# Fitting a minibinder to a Streptomyces SMI1/KNR4 family protein

This site poses a problem of mixed chemistry. Tryptophan and methionine side chains offer greasy surfaces to cover, but charged residues and loop backbone lie among them. A binder has to bury the nonpolar parts without leaving polar groups short of partners.

The target is an SMI1/KNR4 family protein from Streptomyces, possibly a single domain of it: MMADMTADRAELHELLRRAGLELVGTGRVFDARPPMTAWRPVIAASTEPTLAVPDDHADLVAELNRQWHRLAVEHGVFDADGEFLISVGNQGCACWTRVRLGEQWDLAGHLGPRPGQPEFVTMSPEGESVLGLTCEEYEVWFVAVAPFGEWPEAWARGWAAERPEEREAGWDTVLRRKKGSARHP

The starting design is a helical minibinder of 70 residues: SDDGFYEDILVEFVDLTDEEADRAAAREEAIVDNDPSLSFRQKKFKKISIFFAKERLKERNEERRERRER

Predicted starting complex, target first:
Amino acid sequence: MMADMTADRAELHELLRRAGLELVGTGRVFDARPPMTAWRPVIAASTEPTLAVPDDHADLVAELNRQWHRLAVEHGVFDADGEFLISVGNQGCACWTRVRLGEQWDLAGHLGPRPGQPEFVTMSPEGESVLGLTCEEYEVWFVAVAPFGEWPEAWARGWAAERPEEREAGWDTVLRRKKGSARHP
Amino acid sequence: SDDGFYEDILVEFVDLTDEEADRAAAREEAIVDNDPSLSFRQKKFKKISIFFAKERLKERNEERRERRER
């Protein structure tokens, strides 16, 4: 009751700091579209990897970190101040965390169940590029989505809806629409 | 594709307390794990969806509690 969400957020922030990430401001980024919208193209059944690194690669963690950084630069994940958004698959909270790389960082060594088994998604702060890392049976997949379509209208409204009451109205609208069209497998 | 599954879970969980959402997510994850019609990737997609949906609802619950305390 008394700060369970705060404790979860603190655990995520400690994990990110251990990975060598610096939180920017409060670290939290409001959006009307949760991180799941970026996770979908990374983990969908139809996904094809941009790059696959075999899980028996010598110095796997170092190779994963090197390739992540190379692709992140190539696909414009960092803004002009070197900032980006991150979501870790089985940790933390339902919002993006705004971060910057520290002097010594190691994402593939920390952001997953075990070193060399990363499960995280990064996104440029304006939502233009997504780069995710996820484990498969024999290899680690890198999935780049850049451009992440043209800037979607819903995403634009999400950035503008920083006030709590506007977020509630947006949530009510989305939940009512989905309730009326609920899917049945 | 599993279009809409995350949103369906959000709708299903919307009125739950934080503790109820954690238990409901665990039950939904067990259902996914035991479904023989799902591939490895389909199970991953659904379980990540369940996780983020319950955390999103817990965040909303927190925001509502904070507003009430003002």

All structures and binding changes here are computed predictions, not laboratory measurements. Each trial makes one or more swaps in the parent, the best design up to that point.

## Trial 1: D15E

Binder D15 lies in a loop and has no steady contact with the target. Given D15E, predicted binding rises.

E15 makes no lasting contact either. Elsewhere, binder E7 and E59 gain packing against target W155 and F30, while binder E63 loses its salt bridge to target R28. The benefit may be indirect, as the local contacts do not explain it. D15E is carried forward.

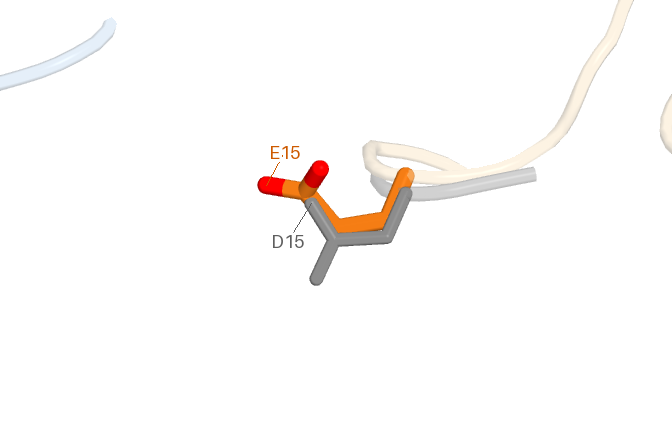
D15E, with no target residue near enough to draw; close-ups show old side chains in gray, new ones in orange and target residues in blue. Throughout, dashed lines are the polar contacts of just the one model drawn; a bond that most other predictions lack is treated as absent in the text.

## Trial 2: F45W

F45, in binder helix 3, packs against target M36, R40 and I43. Predicted affinity after F45W is reduced.

Tryptophan touches the same three residues. Its larger ring finds no new partner and may fit less comfortably. The parent keeps F45.

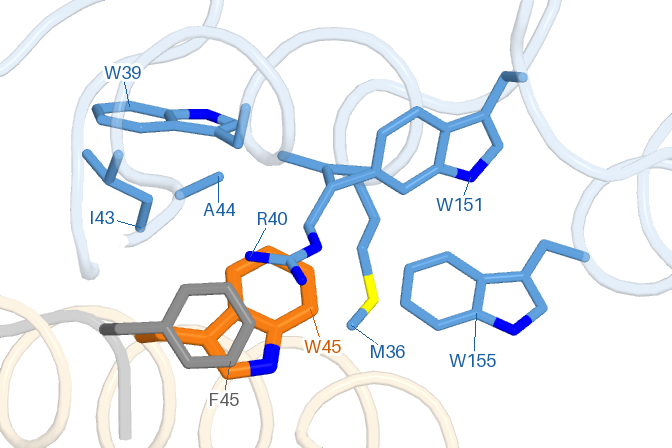
F45W among target M36, W39, R40, I43 and A44.

## Trial 3: S49L

Binder S49, in helix 3, only grazes target M36. The S49L variant is predicted to be a weaker binder than the parent.

Leucine does pack against M36, but binder E7 trades its contacts with target R40 and W155 for a salt bridge to R177, and binder K44 leaves target I43. The added bulk seems to disturb its neighbours, so serine stays.

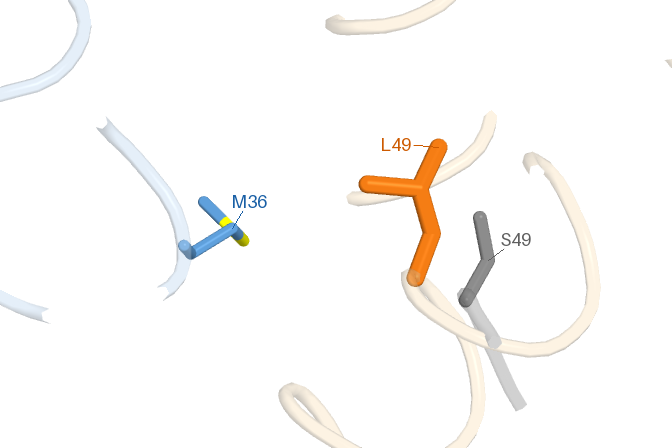
S49L beside target M36.

## Trial 4: Y6R

Y6, in binder helix 1, rests against target M36 and W155. The modelled Y6R complex binds far less tightly than the parent's.

Arginine finds no steady partner and the binder shifts. Its E7 loses target R40 and W155, and its L10 loses W171. A flexible, charged chain is probably a poor substitute for a ring on this nonpolar patch. Y6 is retained.

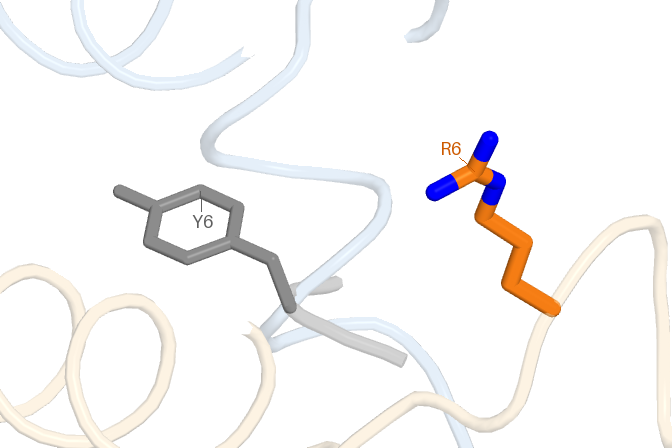
Y6R, with the parent laid onto the variant's pose and no target residue near enough to draw.

## Trial 5: V14A/F40M/F51W

Binder V14, in helix 1, touches target W171 and L175. In helix 3, F40 lies against target E136, and F51 against N90 and Q91. Once V14A/F40M/F51W is introduced, the predicted interaction weakens.

A14 keeps L175 but loses W171, M40 still meets E136, and W51 adds G92. Binder K58 also loses its salt bridge to target D8. Reduced nonpolar coverage is one possible cause, but the swaps cannot be separated. None is kept.

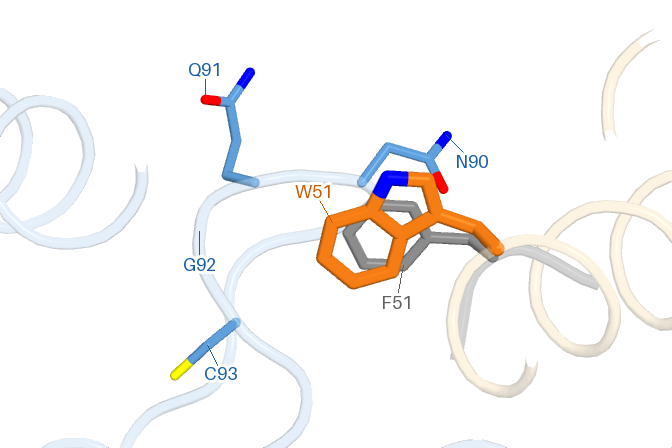
F51W beside target N90, Q91, G92 and C93.

## Trial 6: R56S

Binder R56, in helix 3, packs against target A94, W159 and W171. With R56S, the binder is expected to bind about as well as before.

Serine loses A94 yet still touches both tryptophans, and binder K58 gains contact with target M5. Arginine's length and charge appear dispensable here. The parent is unchanged.

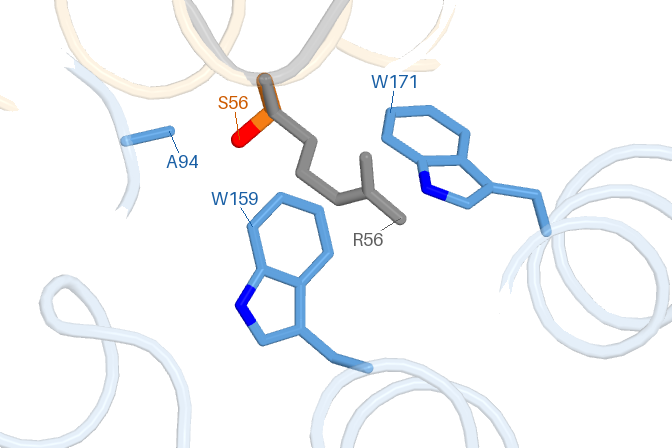
R56S with target A94, W159 and W171.

## Trial 7: V14D/K44W/E66Y

Binder V14 covers target W171 and L175, while E66 has no steady contact. K44, in helix 3, touches target I43, forms a salt bridge with E119, and hydrogen-bonds to T134 and the C135 backbone. Given V14D/K44W/E66Y, predicted binding drops sharply.

The variant cannot be placed with confidence, so its contacts are unknown. Aspartate would bring charge to a greasy patch, and tryptophan could not reproduce lysine's polar network. Either might be responsible, and all three swaps are discarded.

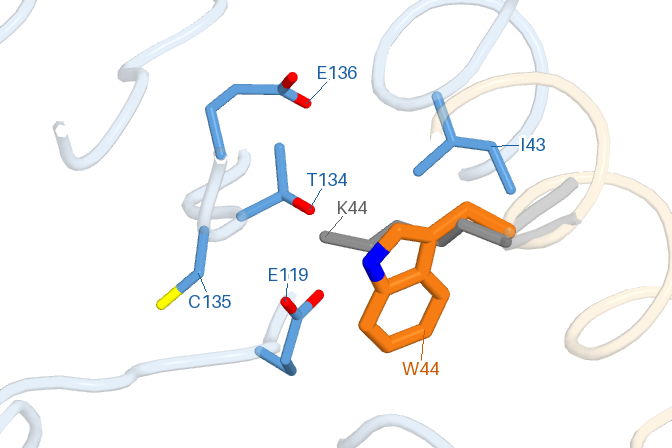
K44W, laid onto the parent's pose, near target I43, E119, T134, C135 and E136.

## Trial 8: E55M

Binder E55, in helix 3, packs against target C93 and A94, close to the like charge of target D8. Predicted affinity after E55M is greatly reduced.

Methionine touches target M5, D8, C93 and A94, but the pose shifts and binder Y6 and E7 lose contacts. Removing the charge is evidently not enough, perhaps because a nonpolar chain offers nearby polar groups no partner. The swap is dropped.

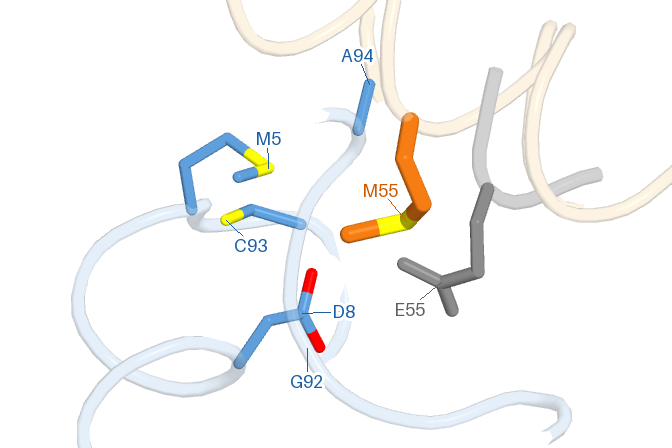
E55M among target M5, D8, G92, C93 and A94.

## Trial 9: E55Q

The same binder glutamate, beside target D8, C93 and A94, now becomes an amide. The E55Q variant is predicted to be a stronger binder than the parent.

Q55 hydrogen-bonds to target D8 and the G92 backbone while still touching A94. Binder K58 and E59 gain target M5, although E59 gives up R28 and F30. Both methionine and glutamine remove the repulsion, but only glutamine can donate hydrogen bonds, which likely explains the difference. E55Q joins the parent.

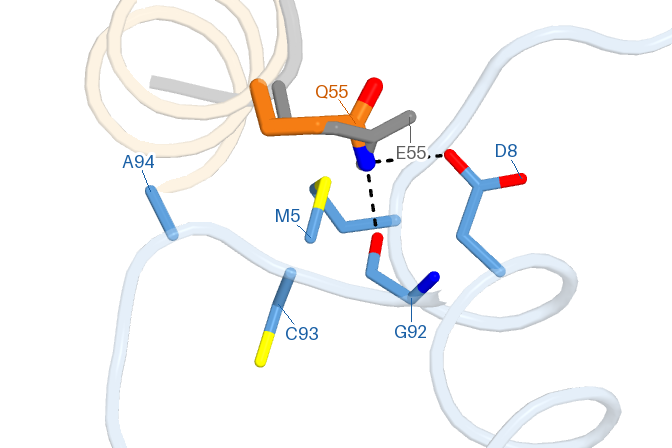
E55Q among target M5, D8, G92, C93 and A94.

## Trial 10: E12P/E15K/D18G

Binder E12, in helix 1, and E15, in the following loop, have no steady target contacts. D18, in helix 2, touches target A3. The modelled E12P/E15K/D18G complex binds much less tightly than the parent's.

P12 and K15 make no steady contacts, and G18 just brushes target D4. The binder shifts, its Y6, L10 and V11 losing target M36, W171 and K178 respectively. Proline and glycine both tend to destabilize helices, so the damage may begin in the binder's own fold. The set is rejected.

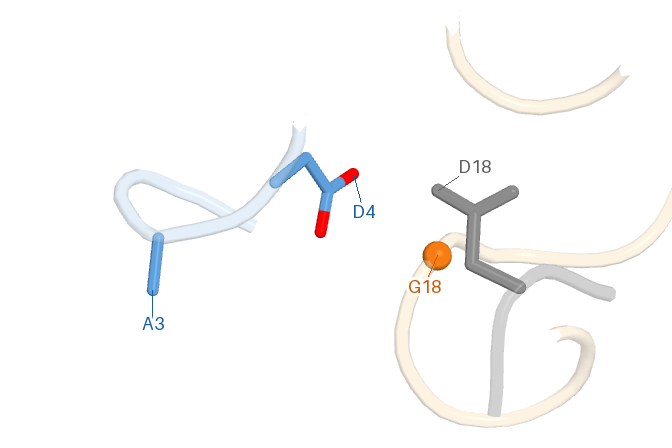
D18G near target A3 and D4.

## Trial 11: F40E/S49Y/Q55L

Binder F40 lies against target E136 and E137, S49 grazes M36, and Q55 hydrogen-bonds to D8 and G92. Once F40E/S49Y/Q55L is introduced, the predicted interaction weakens greatly.

E40 loses steady contact, plausibly repelled by the target glutamates, and L55 cannot make glutamine's hydrogen bonds. Y49 reaches target M36 and hydrogen-bonds to R40, but binder F45 loses M36. The changes at 49 and 55 echo earlier trials, though no single swap can be blamed. The parent stands.

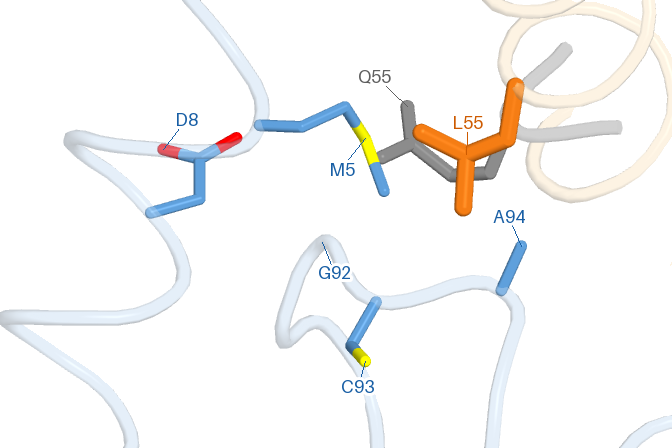
Q55L among target M5, D8, G92, C93 and A94.

## Trial 12: F51H

Binder F51 lies against target loop residues N90 and Q91. With F51H, the binder is expected to bind worse.

Histidine keeps both contacts and adds a hydrogen bond to the Q91 backbone, while binder E59 loses its bond to target A94 and E63 leaves P164. The new bond may not repay the cost of stripping water from a more polar ring. F51 remains.

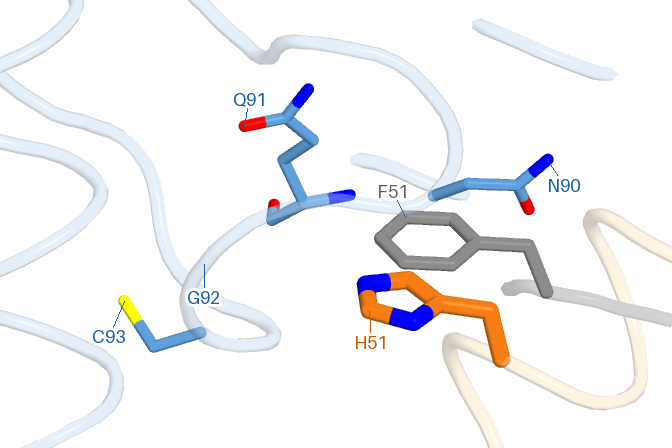
F51H beside target N90, Q91, G92 and C93.

## Trial 13: E12K/D22E/R56A

Binder E12 has no steady contact, D22 in helix 2 grazes target A3, and R56 packs against W159 and W171. Given E12K/D22E/R56A, predicted binding rises.

K12 finds no partner, E22 approaches the like charge of target D8, and A56 keeps both tryptophans. Small, helix-favoring alanine may suit this spot, but serine made no difference there and no variant isolates the cause. The contacts offer no clear explanation. All three swaps are carried forward.

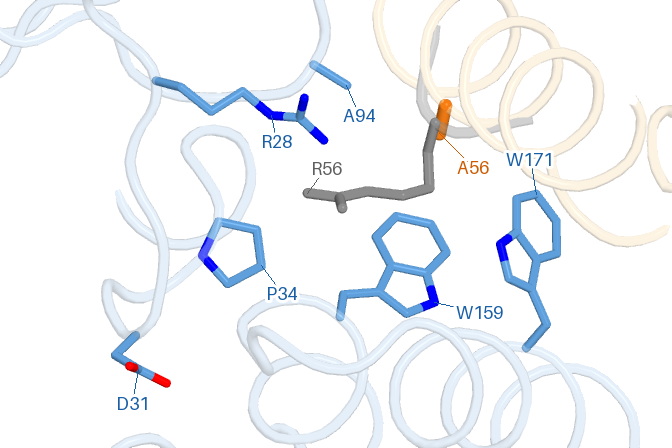
R56A with nearby target residues including A94, W159 and W171.

## Trial 14: D2T/R64L/R68E

Binder D2 hydrogen-bonds to the backbone of target A45. Late in helix 3, R64 forms a salt bridge with target E168, and R68 has no steady contact. Predicted affinity after D2T/R64L/R68E is essentially unchanged.

Both polar links disappear and E68 finds no partner, while binder V14 gains packing and a backbone hydrogen bond with target K178. The lost links may be minor, or this gain may offset them. The swaps are not adopted.

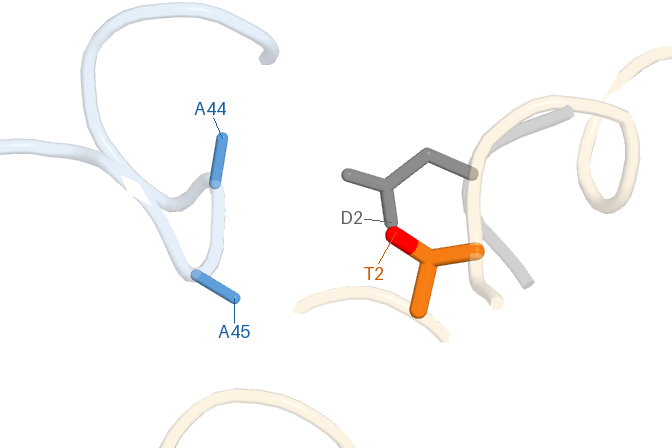
D2T near target A44 and A45.

## Trial 15: E59A/E62A/R64L

In binder helix 3, E59 touches target M5 and A94 and hydrogen-bonds to the A94 backbone. E62 and R64 form salt bridges with target R9 and E168. The E59A/E62A/R64L variant is predicted to be a far weaker binder than the parent.

All three polar links vanish, with the alanines only skimming the target. Since R64L was tolerated in trial 14, suspicion falls on the loss of one or both glutamates. The parent is kept.

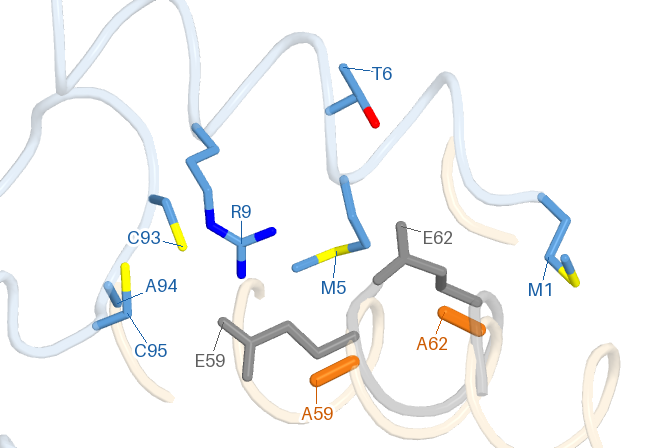
E59A and E62A near target residues including M5, R9 and A94.

## What this target wants

The best design comes from trial 13 and carries E12K/D15E/D22E/E55Q/R56A. It has a confidently modelled interface and is predicted to bind far better than the start: SDDGFYEDILVKFVELTDEEAERAAAREEAIVDNDPSLSFRQKKFKKISIFFAKQALKERNEERRERRER

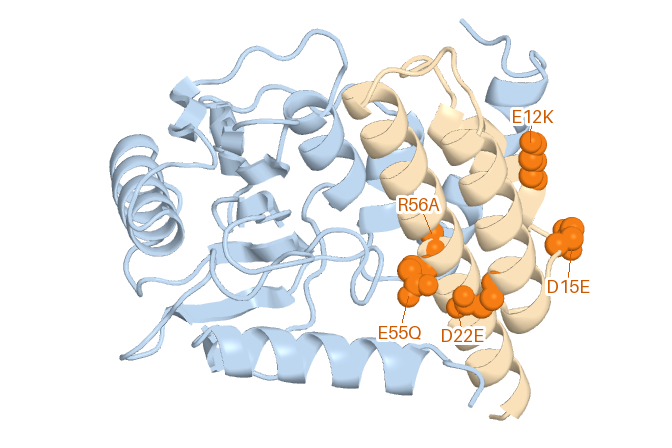
The final complex, with the target in pale blue, the binder in pale orange and side chains that differ from the start as orange spheres.

The predictions favor nonpolar coverage from binder helix 1, with an aromatic Y6 against target M36 and W155, and L10, V11 and V14 over W171 and L175. In helix 3, F45, I48 and F52 cover target M36, W39 and I43. Phenylalanine is preferred to tryptophan at 45 and to histidine at 51. Position 49 does best small, and alanine suffices at 56.

Around these patches, they favor matched polar groups. The clearest case is a neutral hydrogen-bond donor, binder Q55, facing target D8 and G92. Grouped swaps also argue for keeping binder K44 beside target E119, E59 beside A94 and E62 beside R9. Binder R41, paired with target E136, is untested.

The predictions disfavor charge on the nonpolar patches, a greasy side chain at 55, extra bulk at 45 or 49 and, less certainly, proline or glycine within the binder's helices.